Scientist: The target is a DUF5659 domain-containing protein from Lactococcus, possibly just one domain of it: MENLKDKMYFCYSNKQKDFLNQKGIASLFSARHAKTNKLFYVFYQSEELGQALTEFTEKKAEFFKNN

The binder is a nanobody, numbered sequentially along its chain, and starts as: QVQLQESGGGLVAAGGSLRLSCAASGNIRRIVAMGWYRQAPGKERELVASITINGITSYADSVKGRFTISRDNAKNTVYLAMASLKPEDTAVYYCAALAIESGLYYLTYEDLEVYWGQGTQVTVSS

The two are predicted to dock like this:
Amino acid sequence: MENLKDKMYFCYSNKQKDFLNQKGIASLFSARHAKTNKLFYVFYQSEELGQALTEFTEKKAEFFKNN
Amino acid sequence: QVQLQESGGGLVAAGGSLRLSCAASGNIRRIVAMGWYRQAPGKERELVASITINGITSYADSVKGRFTISRDNAKNTVYLAMASLKPEDTAVYYCAALAIESGLYYLTYEDLEVYWGQGTQVTVSS
């Protein structure tokens, strides 16, 4: 069973966060992980987010193909 | 601690409308999302609609176009407007809130907690 907590996407990549922000998708909040001190951004897993994440993966793959 | 109080359930004829309300109280500044679940007899509890503190909504396919979730920022209250109701919408509807339990700057996944209301019955007669 899916719950509200499972709707949260934890993003640890500043590049991905910046891409999402450029698409108009804002994080709900950011924090540092209590154990690792790594900064992360929490996004709500909407259909819009899912499409943007797929696009990010495709553009990342295309970039590495050409460089 | 977050406390949730549902209201607005009841009996309604098929094709009718109903509006559920959920008022949050307690440590409400920590809430990052709220939603409505439902559980029909013999079925698993399912997430029907959700809304984030910045207004992003999501709906189960079975209710898209018929149900609308909204939030009153001033009252920290969420609403579920239910239209074109069908007998299969009959269920106990539960309000839920996702809240941060930890301090201001440092979190783990376990610091996100889901709080539940007591539920309100919605019955749609044919």

Where does it sit?

Colleague: Against the target's N-terminal helix, around Leu4 and Lys5, and strands carrying Phe10, Phe29 and Tyr44. The structures and all effects on binding are computed predictions, not measurements. We compare each variant with the reference, the best design so far.

Scientist: In CDR1, Ala33 lightly brushes the target's Leu4 and Met8. Is the A33Y variant predicted to bind less or more avidly?

Colleague: Far less avidly, with no reliable pose. There is probably no room for a ring here.

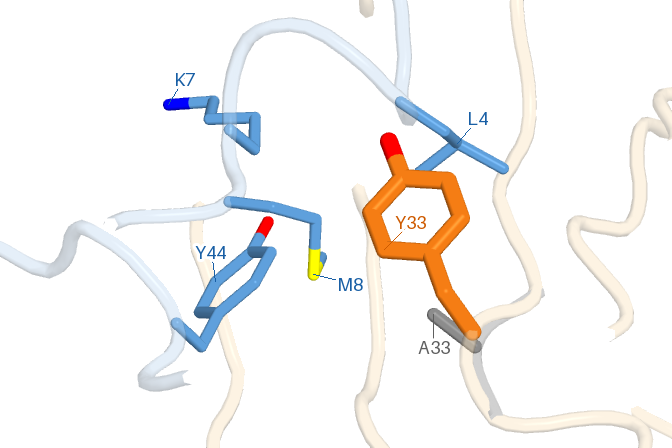
A33Y laid onto the reference pose near target Leu4, Lys7, Met8 and Tyr44, with the old side chain gray, the new one orange and target residues blue. In every panel, a dashed line is a polar contact in that particular model; a bond that most other predictions lack is treated as absent in the text.

Scientist: CDR2's Asn54 grazes target Ala26, Ser27 and Leu28. Which way does predicted affinity move with N54W?

Colleague: Downward, and the binding pose becomes uncertain. Tryptophan may be too bulky for this edge.

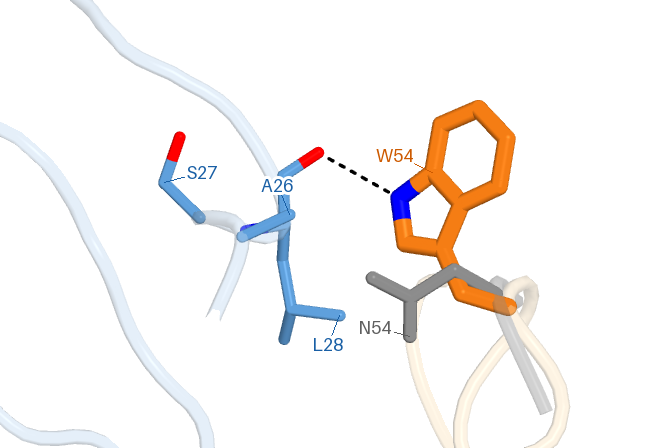
N54W beside target Ala26, Ser27 and Leu28.

Scientist: Val32 in CDR1 rests against target Phe29. Would V32H count as affinity-maturing?

Colleague: No, it sharply erodes predicted affinity and leaves no dependable pose. A larger, polar ring likely suits this greasy patch poorly.

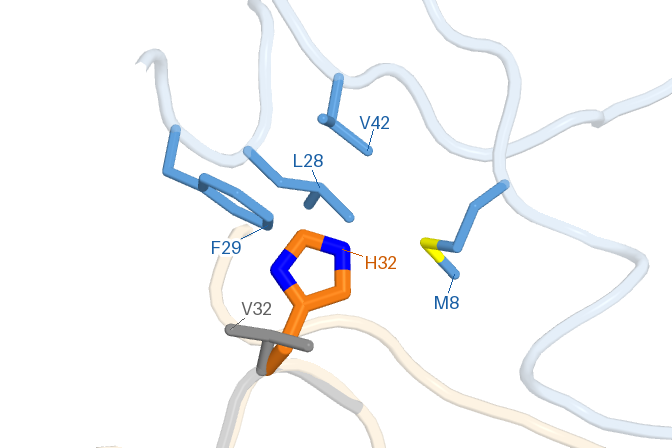
V32H laid onto the reference pose near target Met8, Leu28, Phe29 and Val42.

Scientist: CDR3's Tyr109 lies against target Lys5 and Phe10, and hydrogen-bonds to Asp6 and, through its backbone, to Lys5. What is the consequence of Y109I?

Colleague: Essentially unaltered binding is predicted. Isoleucine keeps the packing and backbone bond, so the lost Asp6 bond seems dispensable.

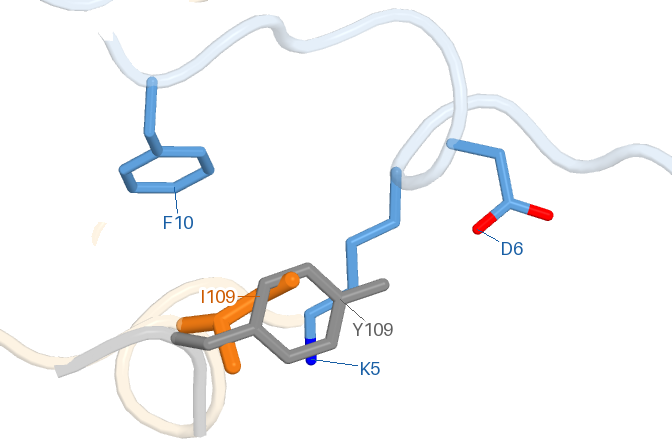
Y109I with target Lys5, Asp6 and Phe10.

Scientist: Val114 in CDR3 only skims target Lys5. Would you expect V114N to destabilise the complex?

Colleague: No, it is predicted to stabilise it, and this variant becomes the reference. Asparagine hydrogen-bonds to the target's Asn3 and Lys5 backbone, probably satisfying polar groups that valine cannot.

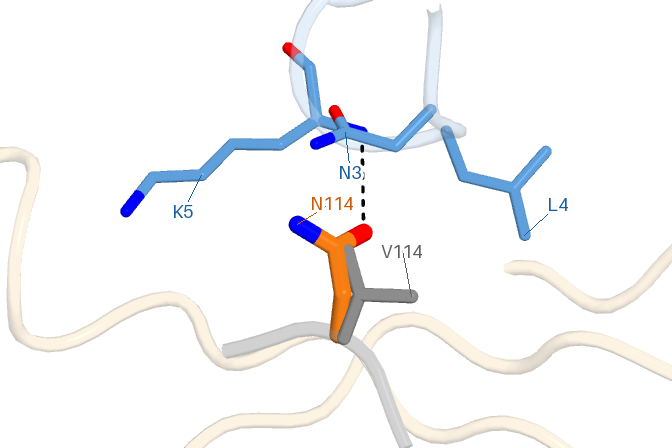
V114N with target Asn3, Leu4 and Lys5.

Scientist: In this reference, CDR2's Ile56 has slight contact with target Tyr44 and Ser46. Does I56V bind less or more avidly?

Colleague: About equally, by prediction, so isoleucine stays. Valine sits against Tyr44, and the missing methyl group apparently matters little.

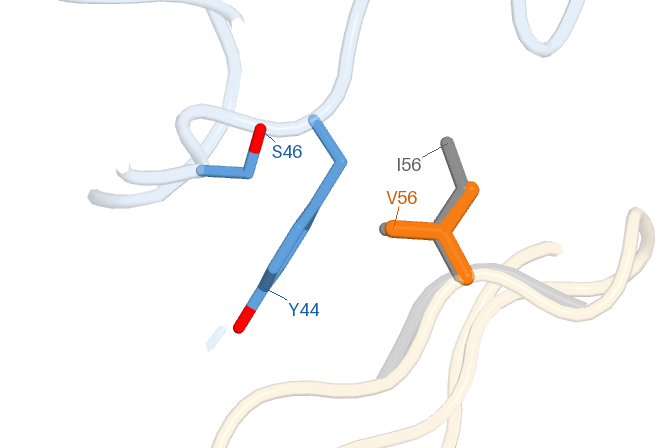
I56V with target Tyr44 and Ser46.

Scientist: Gly35 in CDR1 just reaches target Leu4. Where does G35K take the affinity?

Colleague: Steeply downward in the prediction, with no trustworthy pose. A long, charged side chain probably intrudes on the space Leu4 needs.

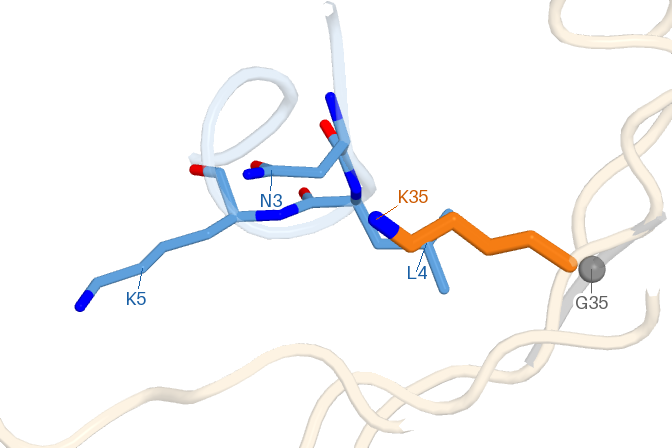
G35K laid onto the reference pose near target Asn3, Leu4 and Lys5.

Scientist: CDR3's Tyr106 leans on target Arg32 and Ala34. Does Y106N mature affinity?

Colleague: No, it erodes predicted affinity. Asparagine makes no lasting contact, perhaps because it is too short, and the binder's Leu107 loses its packing against target Phe29.

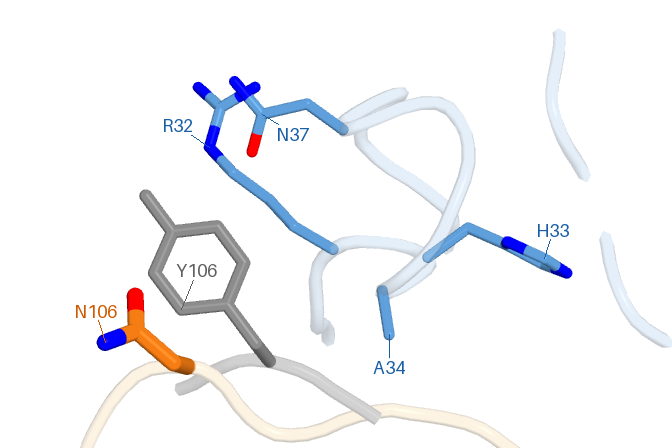
Y106N with target Arg32, His33, Ala34 and Asn37.

Scientist: Arg30 in CDR1 hydrogen-bonds to the backbone of target Leu28. How would you summarise R30K?

Colleague: Predicted binding is much the same, so arginine stays. Lysine merely brushes Leu28 and Phe29, suggesting that the bond contributes little.

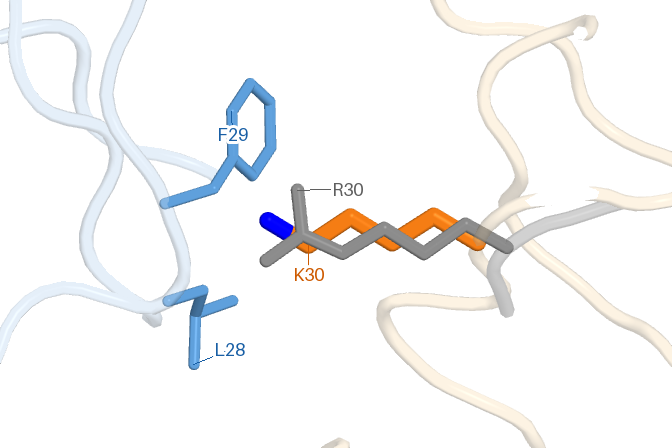
R30K with target Leu28 and Phe29.

Scientist: Back at Tyr106, which meets target Arg32 and Ala34, would Y106D destabilise the complex?

Colleague: Yes, that is the prediction. Aspartate touches Ala34 but forms no salt bridge with Arg32, and the binder's Leu107 loses its backbone bonds to both. A short side chain again seems to support this loop poorly.

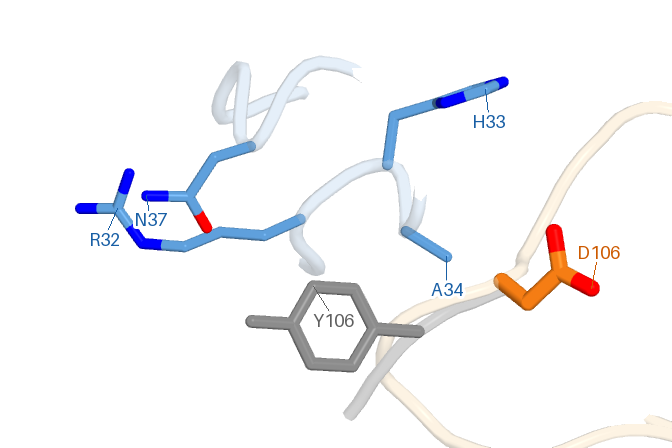
Y106D with target Arg32, His33, Ala34 and Asn37.

Scientist: Ala96 in CDR3 contacts target Leu4. Is A96T a less or more avid binder?

Colleague: About equally avid in the prediction, so it isn't kept. Threonine still meets Leu4, though the binder's Tyr37 loses its bond to that residue's backbone. A little extra bulk seems tolerable.

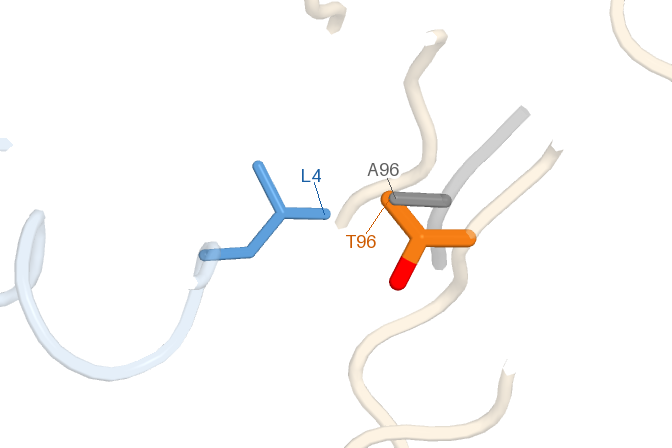
A96T with target Leu4.

Scientist: CDR3's Glu110 hardly contacts target Lys5. Which way does affinity go with E110D?

Colleague: Predicted affinity stays put, as does the reference. Aspartate is just as marginal, so neither acid appears to engage the lysine usefully.

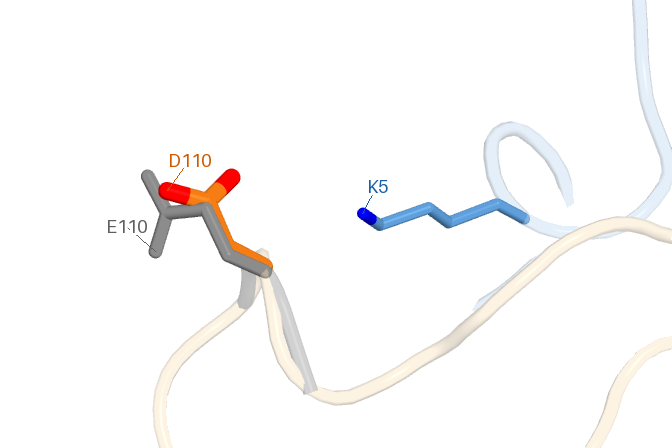
E110D with target Lys5.

Scientist: Tyr109 still lies against target Lys5 and Phe10, with its backbone bonded to Lys5. Is Y109L affinity-maturing?

Colleague: No, predicted affinity stays flat, and tyrosine remains. Leucine keeps the backbone bond and Phe10 contact, which seem to be enough without an aromatic ring.

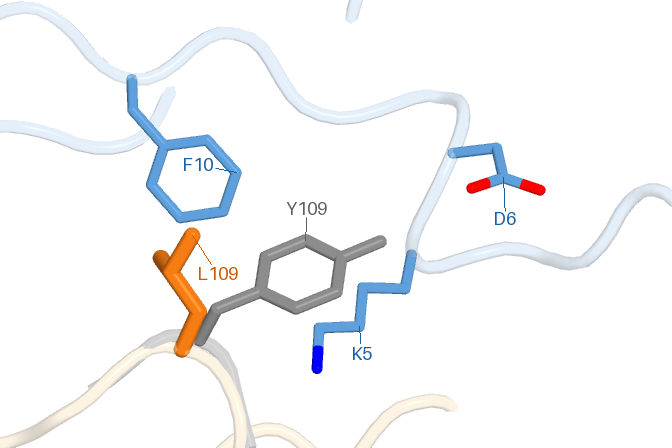
Y109L with target Lys5, Asp6 and Phe10.

Scientist: CDR2's Thr52 touches target Leu28 and Tyr44, while Asn114 bonds to target Asn3 and the Lys5 backbone. What follows from T52I with N114Y?

Colleague: Reduced binding is predicted. Isoleucine keeps threonine's partners, and tyrosine keeps asparagine's bonds while adding contact with Leu4. However, the binder's Ser50 loses its bond to target Tyr44, and its Leu47 leaves target Lys7. The added bulk may shift the fit, but neither mutation can be singled out.

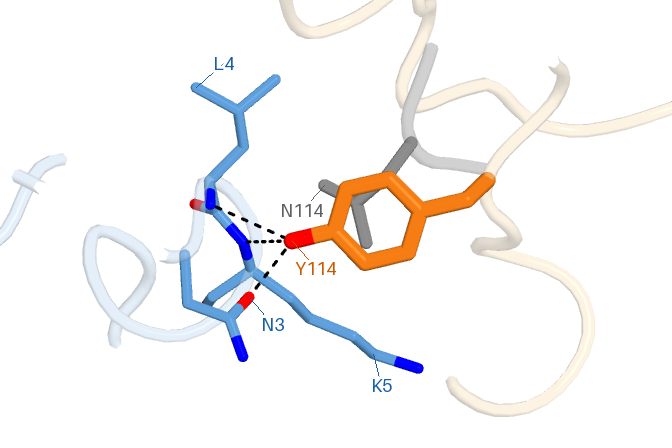
N114Y with target Asn3, Leu4 and Lys5.

Scientist: CDR2's Ser58 rests on target Tyr44, and Tyr109 has its Lys5 and Phe10 contacts. Would S58E with Y109P destabilise the complex?

Colleague: No, the prediction is a more stable complex, and both mutations enter the reference. Glutamate forms a salt bridge with target Lys7 and a hydrogen bond to Tyr44. Proline keeps the Phe10 contact and backbone bond to Lys5, and may stiffen the loop. Either or both could explain the gain.

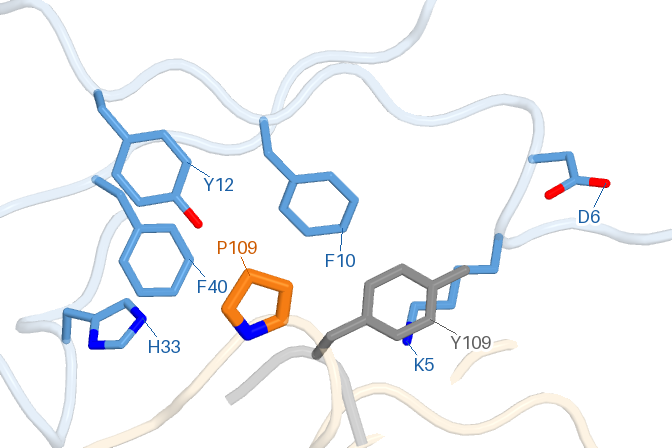
Y109P with target Lys5, Asp6, Phe10, Tyr12, His33 and Phe40.

Scientist: Tyr106 still sits against target Arg32 and Ala34. Does Y106R bind less or more avidly?

Colleague: More avidly, by prediction, making it the new reference. Arginine retains the Ala34 contact and hydrogen-bonds to the target's His33 backbone and Asn37. Its length probably lets it reach partners that asparagine and aspartate miss.

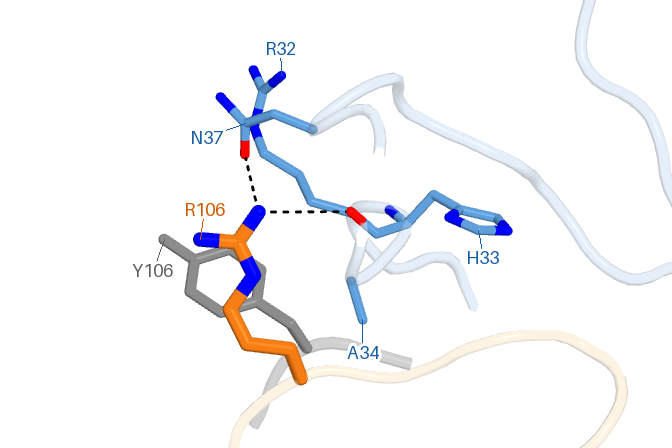
Y106R with target Arg32, His33, Ala34 and Asn37.

Scientist: In CDR3, Ala97 grazes target Leu4, and Leu98 nestles against Leu4, Lys5 and Met8. Where does affinity move with A97I plus L98S?

Colleague: Downward in the prediction. Isoleucine adds little contact, serine keeps only Leu4, and the binder's Tyr37 loses its hold on target Asn3. Lost hydrophobic packing is a plausible cause, though the mutations aren't tested separately.

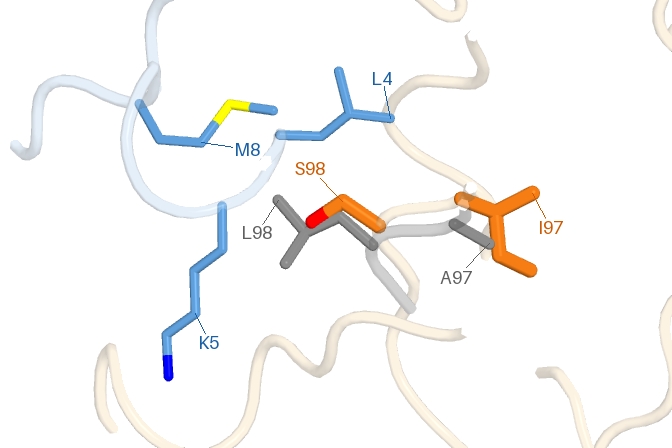
A97I and L98S with target Leu4, Lys5 and Met8.

Scientist: Which design is best overall?

Colleague: The one carrying S58E, Y106R, Y109P and V114N. It is predicted to bind far better than the start, with moderate confidence in its interface: QVQLQESGGGLVAAGGSLRLSCAASGNIRRIVAMGWYRQAPGKERELVASITINGITEYADSVKGRFTISRDNAKNTVYLAMASLKPEDTAVYYCAALAIESGLYRLTPEDLENYWGQGTQVTVSS

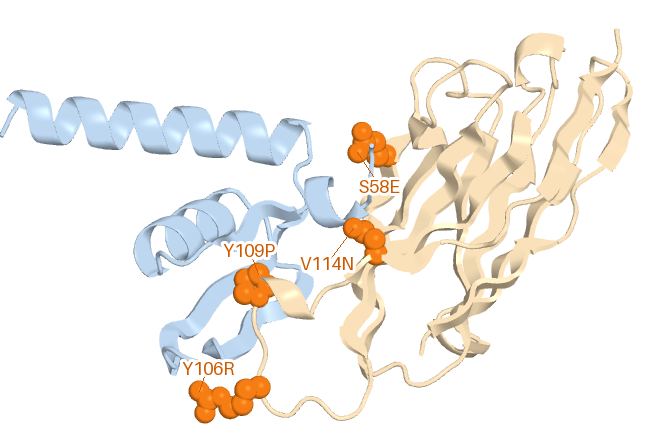
The whole final complex, with the target pale blue, the binder pale orange and side chains that differ from the start as orange spheres.

Scientist: So what does this target want from a binder?

Colleague: The predictions favor a hydrophobic core with polar groups around it. The binder's Tyr37, Ala96 and Leu98 surround target Leu4, while its Val32, Ile100 and Leu112 cover target Phe29. In CDR2, Ser50, Thr52 and Ile56 gather around target Tyr44.

On the polar side, they favor asparagine at binder position 114 for the target's Asn3 and nearby backbone, and a long hydrogen-bond donor at 106 for its His33 and Asn37. Glutamate at 58, facing target Lys7, is favored together with proline at 109, a position where several hydrophobic side chains can meet target Phe10.

They argue against large side chains at binder positions 33, 35 and 54, histidine at 32 and short polar residues at 106. The pairs T52I with N114Y and A97I with L98S are also best avoided.